Biochemist: The target is the transcription elongation factor GreA from Candidatus Dojkabacteria, possibly just one domain of it. Its site combines a charged helical face with a largely hydrophobic patch of strands and loops, and the binder is a 64-residue helical minibinder.

Target: MQENSRRKRIIGKIDEIKRQIVDLGTQIEQERNENSEEDSAIRQELLDKREILEQQISELQVSLALTDKAGDLPEGIGKTFTIEMGGHPRDLTVVLPDEANPSKGQISIDSPLAQALIGKAAGDTITVETPVGEQQYKIHDVVLATI

Starting binder: MSRERLRLAAYRRITEYALFGSFGSMSEALEAILEDLDPDEREAFEEALRLFRRWLRRRRRRRR

In silico complex, binder last:
């Protein structure tokens, strides 16, 4: 019952984003028809926004699939990694995509950082490809949620 | 603030959003940043967005 409510919320968000993508498609075609050969910068901004929204749908589809898988959580959920970032240790807990809140140290399991952390231990160094190049981070500690 | 410092801040911001992977939150943050920027700041963030878009395409193409 609670899973059905979460499933409906995720589906609703996907549908909302699909409508936004359709609206962008219309705007992209209108920009192309208005002096389009000389003003590619505006059209590129609209295409960039569409790509971001398409990626958002992909992440929500992952969350939906995990919601449909009863009882089993993916490896890594609930682990807190302490890693060195920007000269400071940072505690990051791996959570489901719809639970992510990076300002509270909760990162999505499908994020590049979380994917590199899964299966690693304290003392390991991970390499993550980012928009500005490869970055390396050292893992200081790994703690499972215990109660 | 100098143009070079704005570019470095934009790169740092986009990298953090990419690493942490909350794409719904990332979309909202990117839209808010683009709406609030002066023309000079916008140019710095547009370059960072191009890097981010290229990186997203590389991730999607690995699914051939």
């Amino acid at each position: 019952m609670q899973e059905n409510s979460r499933r409906k919320r995720i589906i609703g968000k996907i549908d909302e984003i699909k409508r936004q993508i359709v609206d962008l498609g219309t705007q992209i075609e209108q920009e192309r028809n208005e002096n389009s050969e000389e003003d590619s910068a505006i059209r590129q901004e609209l295409l960039d926004k569409r790509e971001i929204l398409e990626q958002q749908i992909s992440e929500l589809q992952v969350s939906l699939a995990l919601t449909d898988k009863a009882g089993d959580l993916p490896e890594g959920i609930g682990k807190t990694f302490t890693i060195e970032m920007g000269g400071h240790p940072r505690d990051l807990t791996v959570v489901l995509p719809d639970e992510a809140n990076p300002s509270k140290g909760q990162i999505s399991i499908d994020s590049p950082l979380a994917q590199a952390l899964i299966g690693k231990a304290a003392g390991d160094t991970i390499t993550v490809e980012t928009p500005v190049g490869e970055q390396q981070y050292k893992i200081h500690d790994v703690v499972l949620a215990t109660i | 603030m100098s143009r070079e410092r704005l570019r470095l801040a934009a790169y740092r911001r986009i990298t953090e959003y990419a690493l942490f992977g909350s794409f719904g939150s990332m979309s909202e943050a990117l839209e808010a940043i683009l709406e609030d920027l002066d023309p000079d700041e916008r140019e710095a963030f547009e370059e960072a967005l191009r890097l981010f878009r290229r990186w997203l395409r590389r991730r999607r193409r690995r699914r051939r």

Structural biologist: All structures and binding outcomes here are computed predictions, not measurements. Each round mutates the template, meaning the best design so far.

Biochemist: Is A32→R + A44→V + R62→K predicted to improve on the starting binder?

Structural biologist: Yes, and it becomes the template. Binder positions 32 and 44 make no steady target contact before or after, and K62, in helix 3, keeps arginine's salt bridge to target E129. These contacts don't explain the gain.

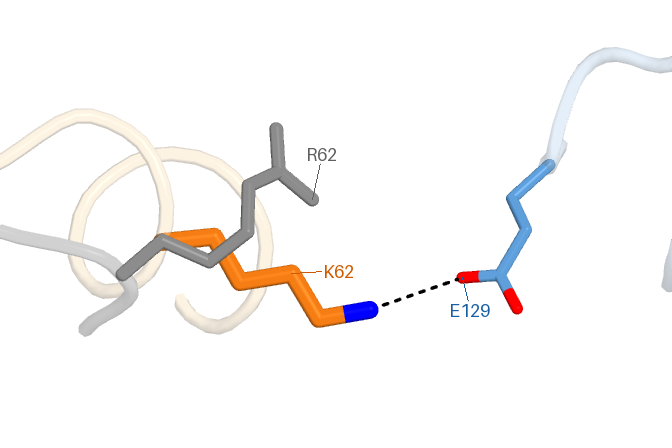
R62→K beside target E129, with the old side chain gray, the new one orange and target residues blue. Throughout, dashed lines are the polar contacts of just the one model drawn; the description keeps to bonds found in a majority of the models.

Biochemist: What happens to predicted affinity with Y11→G + F20→E + R63→E?

Structural biologist: It falls sharply, and the binder cannot be placed reliably. In the template, Y11 rests on target V132, F20 sits among target M85, L92, I107 and L113, and R63 pairs with target D110. Removing a ring, burying a charge and reversing another could each hurt.

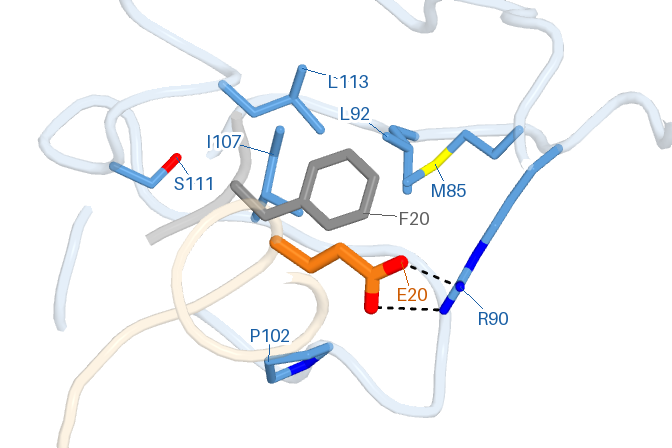
F20→E among target M85, L92, I107 and L113.

Biochemist: How do the predictions classify T15→F?

Structural biologist: Strongly affinity-reducing, so it is dropped. T15, in binder helix 1, lies against target T130, and the variant has no dependable docking. A bulky ring probably cannot fit where threonine does.

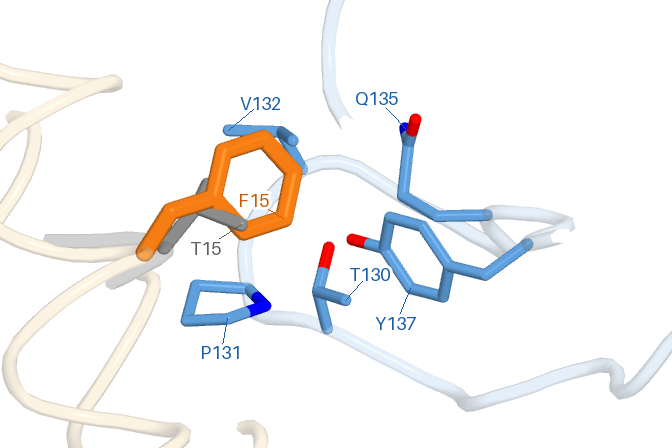
T15→F near target T130, P131 and V132.

Biochemist: Does S25→Q + E28→K + R63→K make the modelled binder stickier?

Structural biologist: No, about equally sticky, so the template stands. Q25 adds a hydrogen bond to the backbone of target A100, K63 loses the salt bridge to target D110, and position 28 stays clear of the target. The gain and loss may cancel.

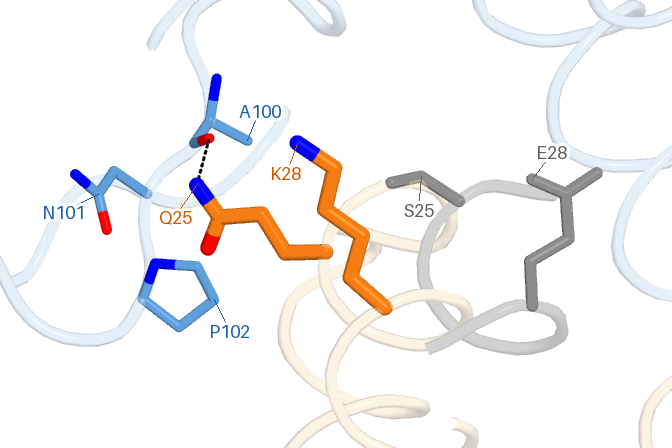
S25→Q and E28→K, with target A100, N101 and P102.

Biochemist: Would L51→K be expected to lose grip?

Structural biologist: Yes, badly. L51, in binder helix 3, only grazes target P131, yet lysine leaves the binding arrangement uncertain. Perhaps the leucine supports the binder's own core, or a charge is unwelcome beside that proline. Leucine stays.

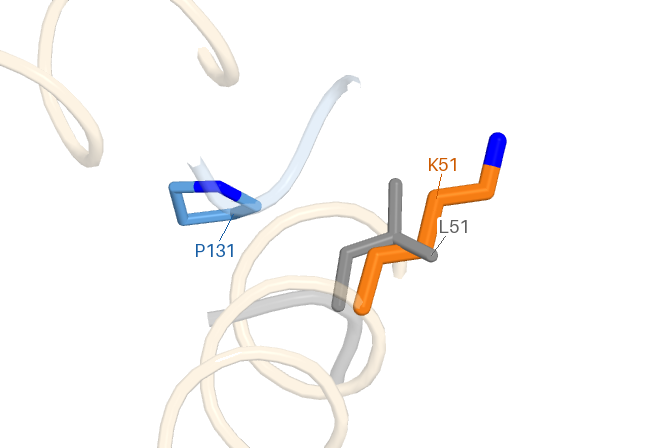
L51→K beside target P131.

Biochemist: Is R59→W a predicted help, a hindrance or neither?

Structural biologist: A help, and it joins the template. Both side chains reach from helix 3 to target P112, but tryptophan's flat face probably covers the proline ring better than flexible arginine does.

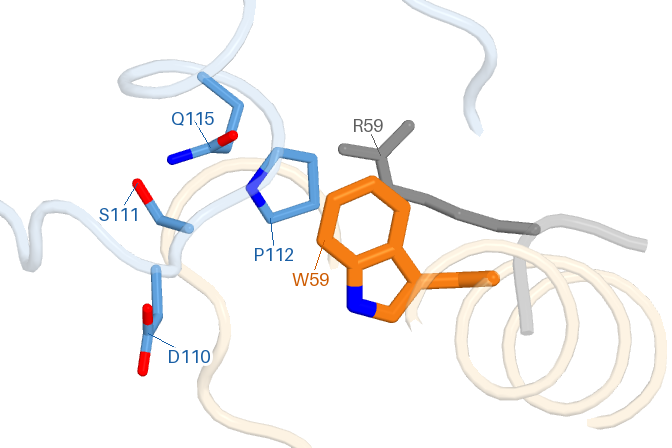
R59→W near target D110, S111 and P112.

Biochemist: Is S25→D predicted to beat that template?

Structural biologist: Yes, and it is kept. Neither residue holds a target contact, though binder R60 gains packing against target E51 and hydrogen bonds to its backbone and to target Q55. The effect seems indirect; aspartate may stabilize the start of helix 2.

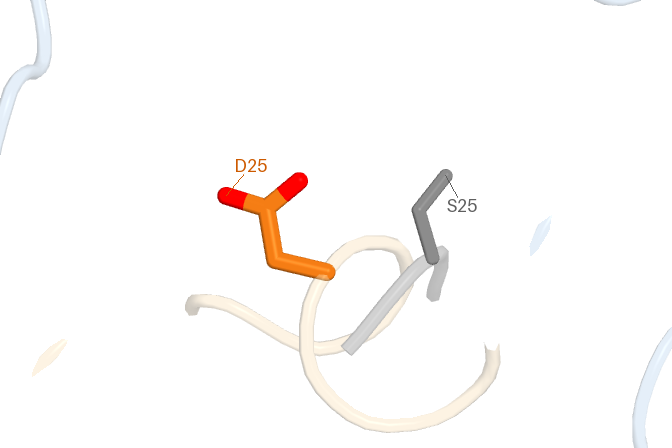
S25→D, with no target residue close enough to show.

Biochemist: Where does computed affinity go with E31→Y + R57→P + R60→H?

Structural biologist: It falls, so these are discarded. Y31 still touches target K49 but loses the salt bridge, P57 gives up the bridge to target D48, and H60 keeps target Q55 while losing target E51. Proline may also distort helix 3, but blame cannot be apportioned.

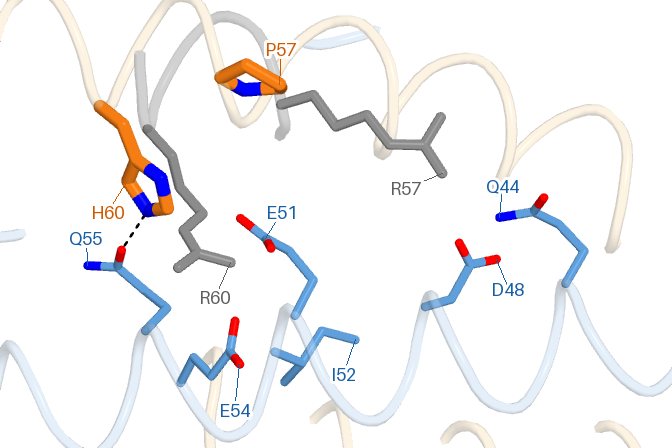
R57→P and R60→H near target D48, E51 and Q55.

Biochemist: Which predicted class fits M26→G + S27→V + L56→V?

Structural biologist: Affinity-enhancing, and all are carried forward. Position 26 remains out of contact, position 27 still brushes target K49 but no longer target I52, and V56 meets that isoleucine as leucine did. Elsewhere, binder I14 gains target V132, binder F23 gains target P112, and some contacts lapse. The binder may settle differently, with no single mutation clearly responsible.

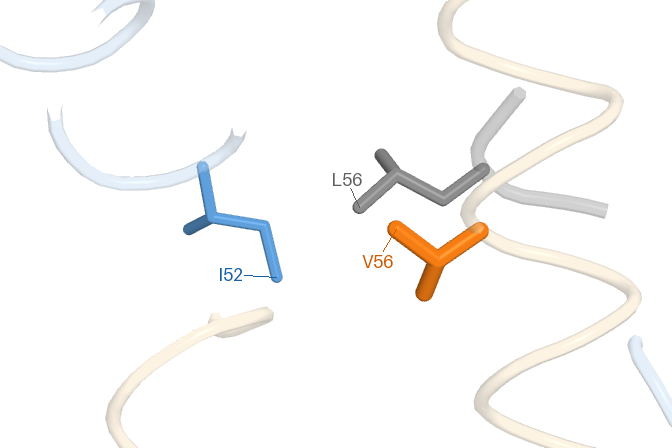
L56→V beside target I52.

Biochemist: Is the binder predicted to be stickier with E16→Y?

Structural biologist: No, about the same, so glutamate stays. This helix 1 position trades a glancing contact with target R90 for equally faint ones with target P102 and S103, probably burying little of the ring.

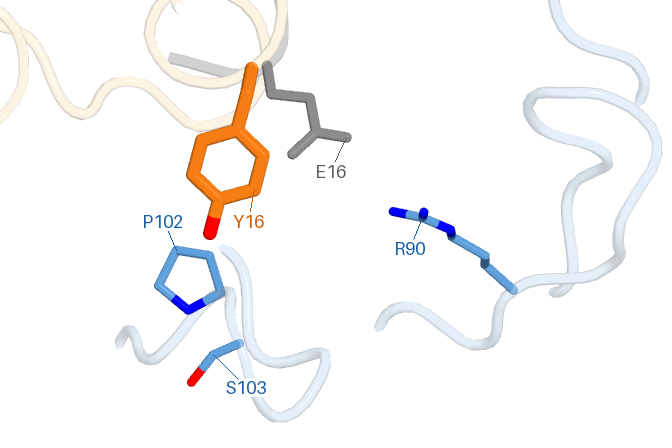
E16→Y near target R90, P102 and S103.

Biochemist: Would F52→Y + R60→E + K62→L loosen the modelled grip?

Structural biologist: Yes, greatly, and the template is unchanged. Y52 skims target P131 as phenylalanine did, position 60 shifts from target I52 to Q55, and L62 loses the salt bridge to target E129. Binder F23 and V56 also leave target I52, and binder E31 loses its bridge to target K49. Removing positive charge near target acids is a plausible cause.

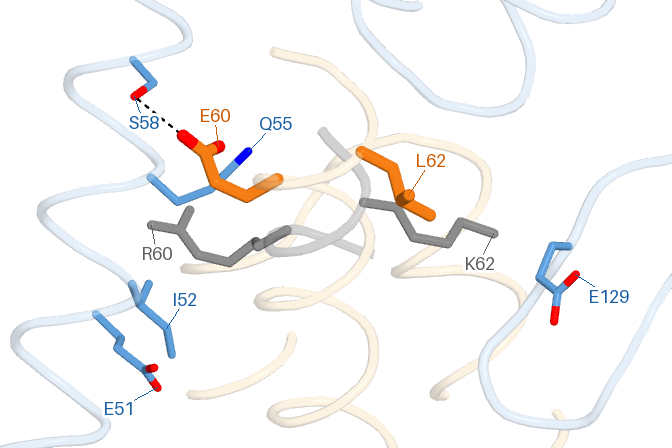
R60→E and K62→L, with target E51, I52, Q55 and E129.

Biochemist: What is the computed verdict on L8→A?

Structural biologist: Neither help nor hindrance, and it isn't adopted. Neither side chain engages the target from this part of helix 1.

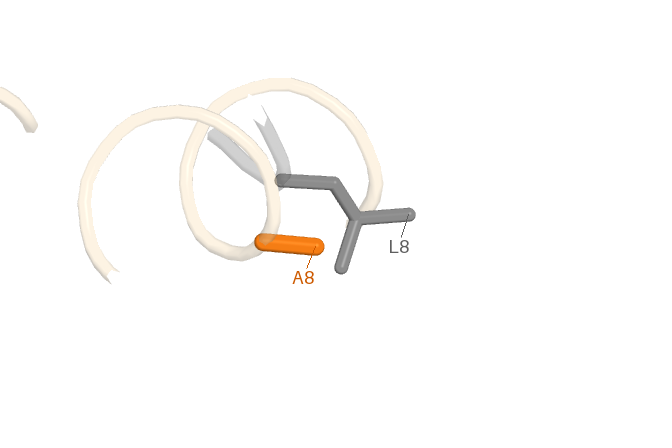
L8→A, with no target residue near enough to draw.

Biochemist: Does G24→M count as a predicted improvement?

Structural biologist: Yes, and it enters the template. Glycine, in binder helix 2, scarcely reaches target I52, whereas methionine nestles against target K49, I52 and L53. It probably fills vacant space with a flexible hydrophobic chain.

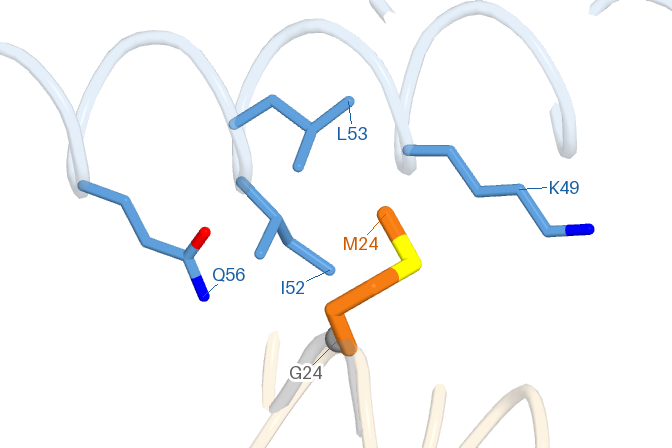
G24→M against target K49, I52 and L53.

Biochemist: How does predicted affinity respond to S22→E?

Structural biologist: It holds steady, so serine stays. This loop position makes fuller contact with target P102, and binder R58 gains a salt bridge to target E129, but extra contacts evidently need not bring a net benefit.

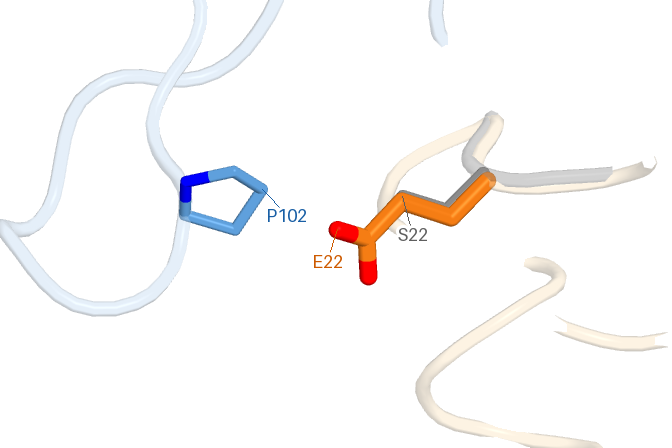
S22→E beside target P102.

Biochemist: How is W59→V classified in the predictions?

Structural biologist: Strongly affinity-reducing, so tryptophan remains. Valine loses target P112, as does binder F23, and binder R63 loses its bridge to target D110. Arginine and tryptophan both reach the proline, which suggests valine is too short.

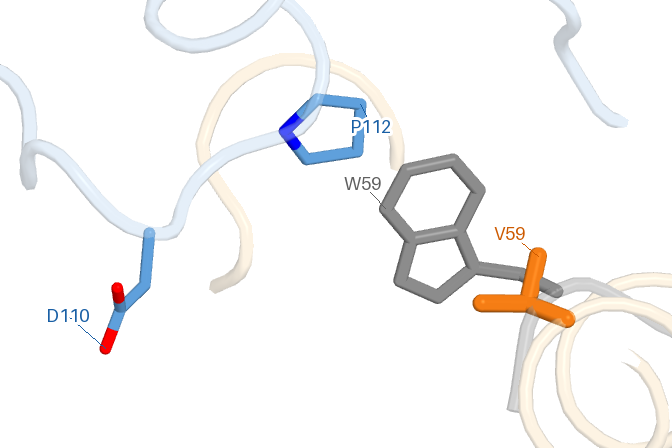
W59→V near target D110 and P112.

Biochemist: Should I14→L + F20→Y + E31→D be stickier, by prediction?

Structural biologist: No, far less sticky, and the set is rejected. L14 loses target P131 and V132. Y20 keeps most of phenylalanine's packing and hydrogen-bonds to target R90, whose bridge to binder E16 disappears. D31 still pairs with target K49 but sits near the like charge of target E45. Any of these conservative mutations could contribute.

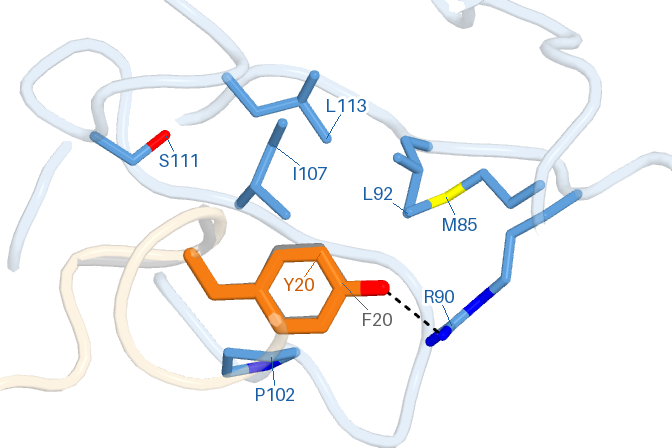
F20→Y among target R90, L92, P102, I107 and L113.

Biochemist: Would L8→A cost predicted grip now that the template carries M24?

Structural biologist: No, the grip stays about the same, and leucine is retained. Position 8 still has no target partner, and a new salt bridge from binder R60 to target D48 brings no evident gain.

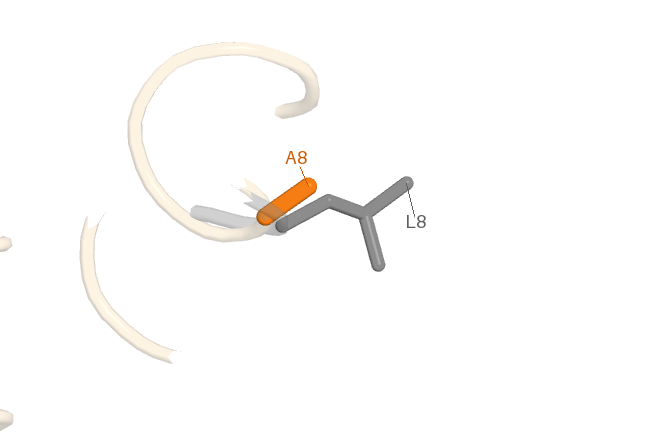
L8→A, with no target residue within drawing range.

Biochemist: Is D40→E expected to help or hinder?

Structural biologist: Neither, really, so aspartate stays. The mutation preserves the charge at a helix 3 position with no steady target contact either way.

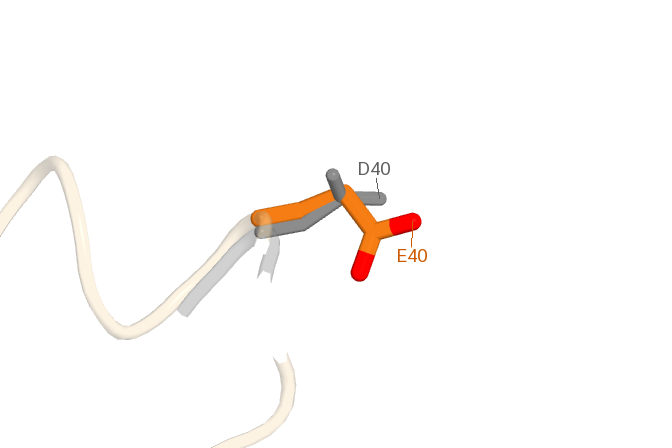
D40→E, with no target residue nearby to show.

Biochemist: Is A18→E + E31→A + L51→M predicted to improve on the template?

Structural biologist: No, it is a large step backward, with no trustworthy placement on the target. In the template, A18 sits against target P131, L51 grazes it, and E31 pairs with target K49. Crowding the proline with a charge or losing the salt bridge could be responsible, though neither is isolated.

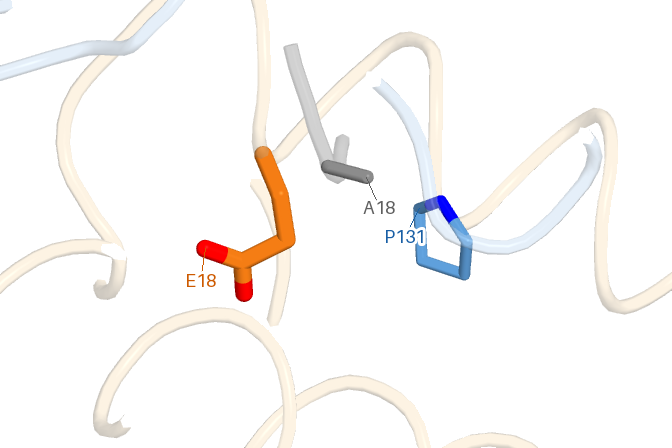
A18→E beside target P131.

Biochemist: Which design is best overall?

Structural biologist: The template established by G24→M, which is predicted to bind far better than the start and has a confidently modelled interface. It carries G24→M + S25→D + M26→G + S27→V + A32→R + A44→V + L56→V + R59→W + R62→K.

Final binder: MSRERLRLAAYRRITEYALFGSFMDGVEALERILEDLDPDEREVFEEALRLFRRWVRRWRRKRR

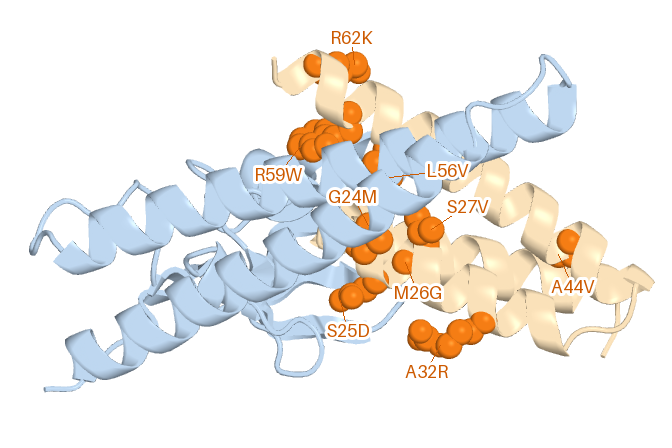
The final complex, with the target pale blue, the binder pale orange and side chains that differ from the start as orange spheres.

Biochemist: What does this target want from a binder?

Structural biologist: The predictions favor hydrophobic coverage with complementary charges around it. Binder L19 and F20 occupy the patch around target L113, with L19 also making a backbone hydrogen bond to it. Binder Y11, I14, T15, A18 and W55 surround the target loop from T130 to V132. Single mutations support a large aromatic at binder 59 for target P112, methionine at 24 for target I52 and L53, and aspartate at 25, apparently acting indirectly.

The modelled salt bridges suggest keeping binder 53, 57, 60, 62 and 63 positive, facing target E45, D48, E51, E129 and D110 respectively, and binder 16 and 31 negative, facing target R90 and K49, although 16 and 63 tolerate some change. The predictions disfavor a bulky ring at binder 15, lysine at 51 and a short side chain at 59. Less certainly, because these come only in combinations, they argue against acids at binder 18, 20 and 60 and proline within helix 3.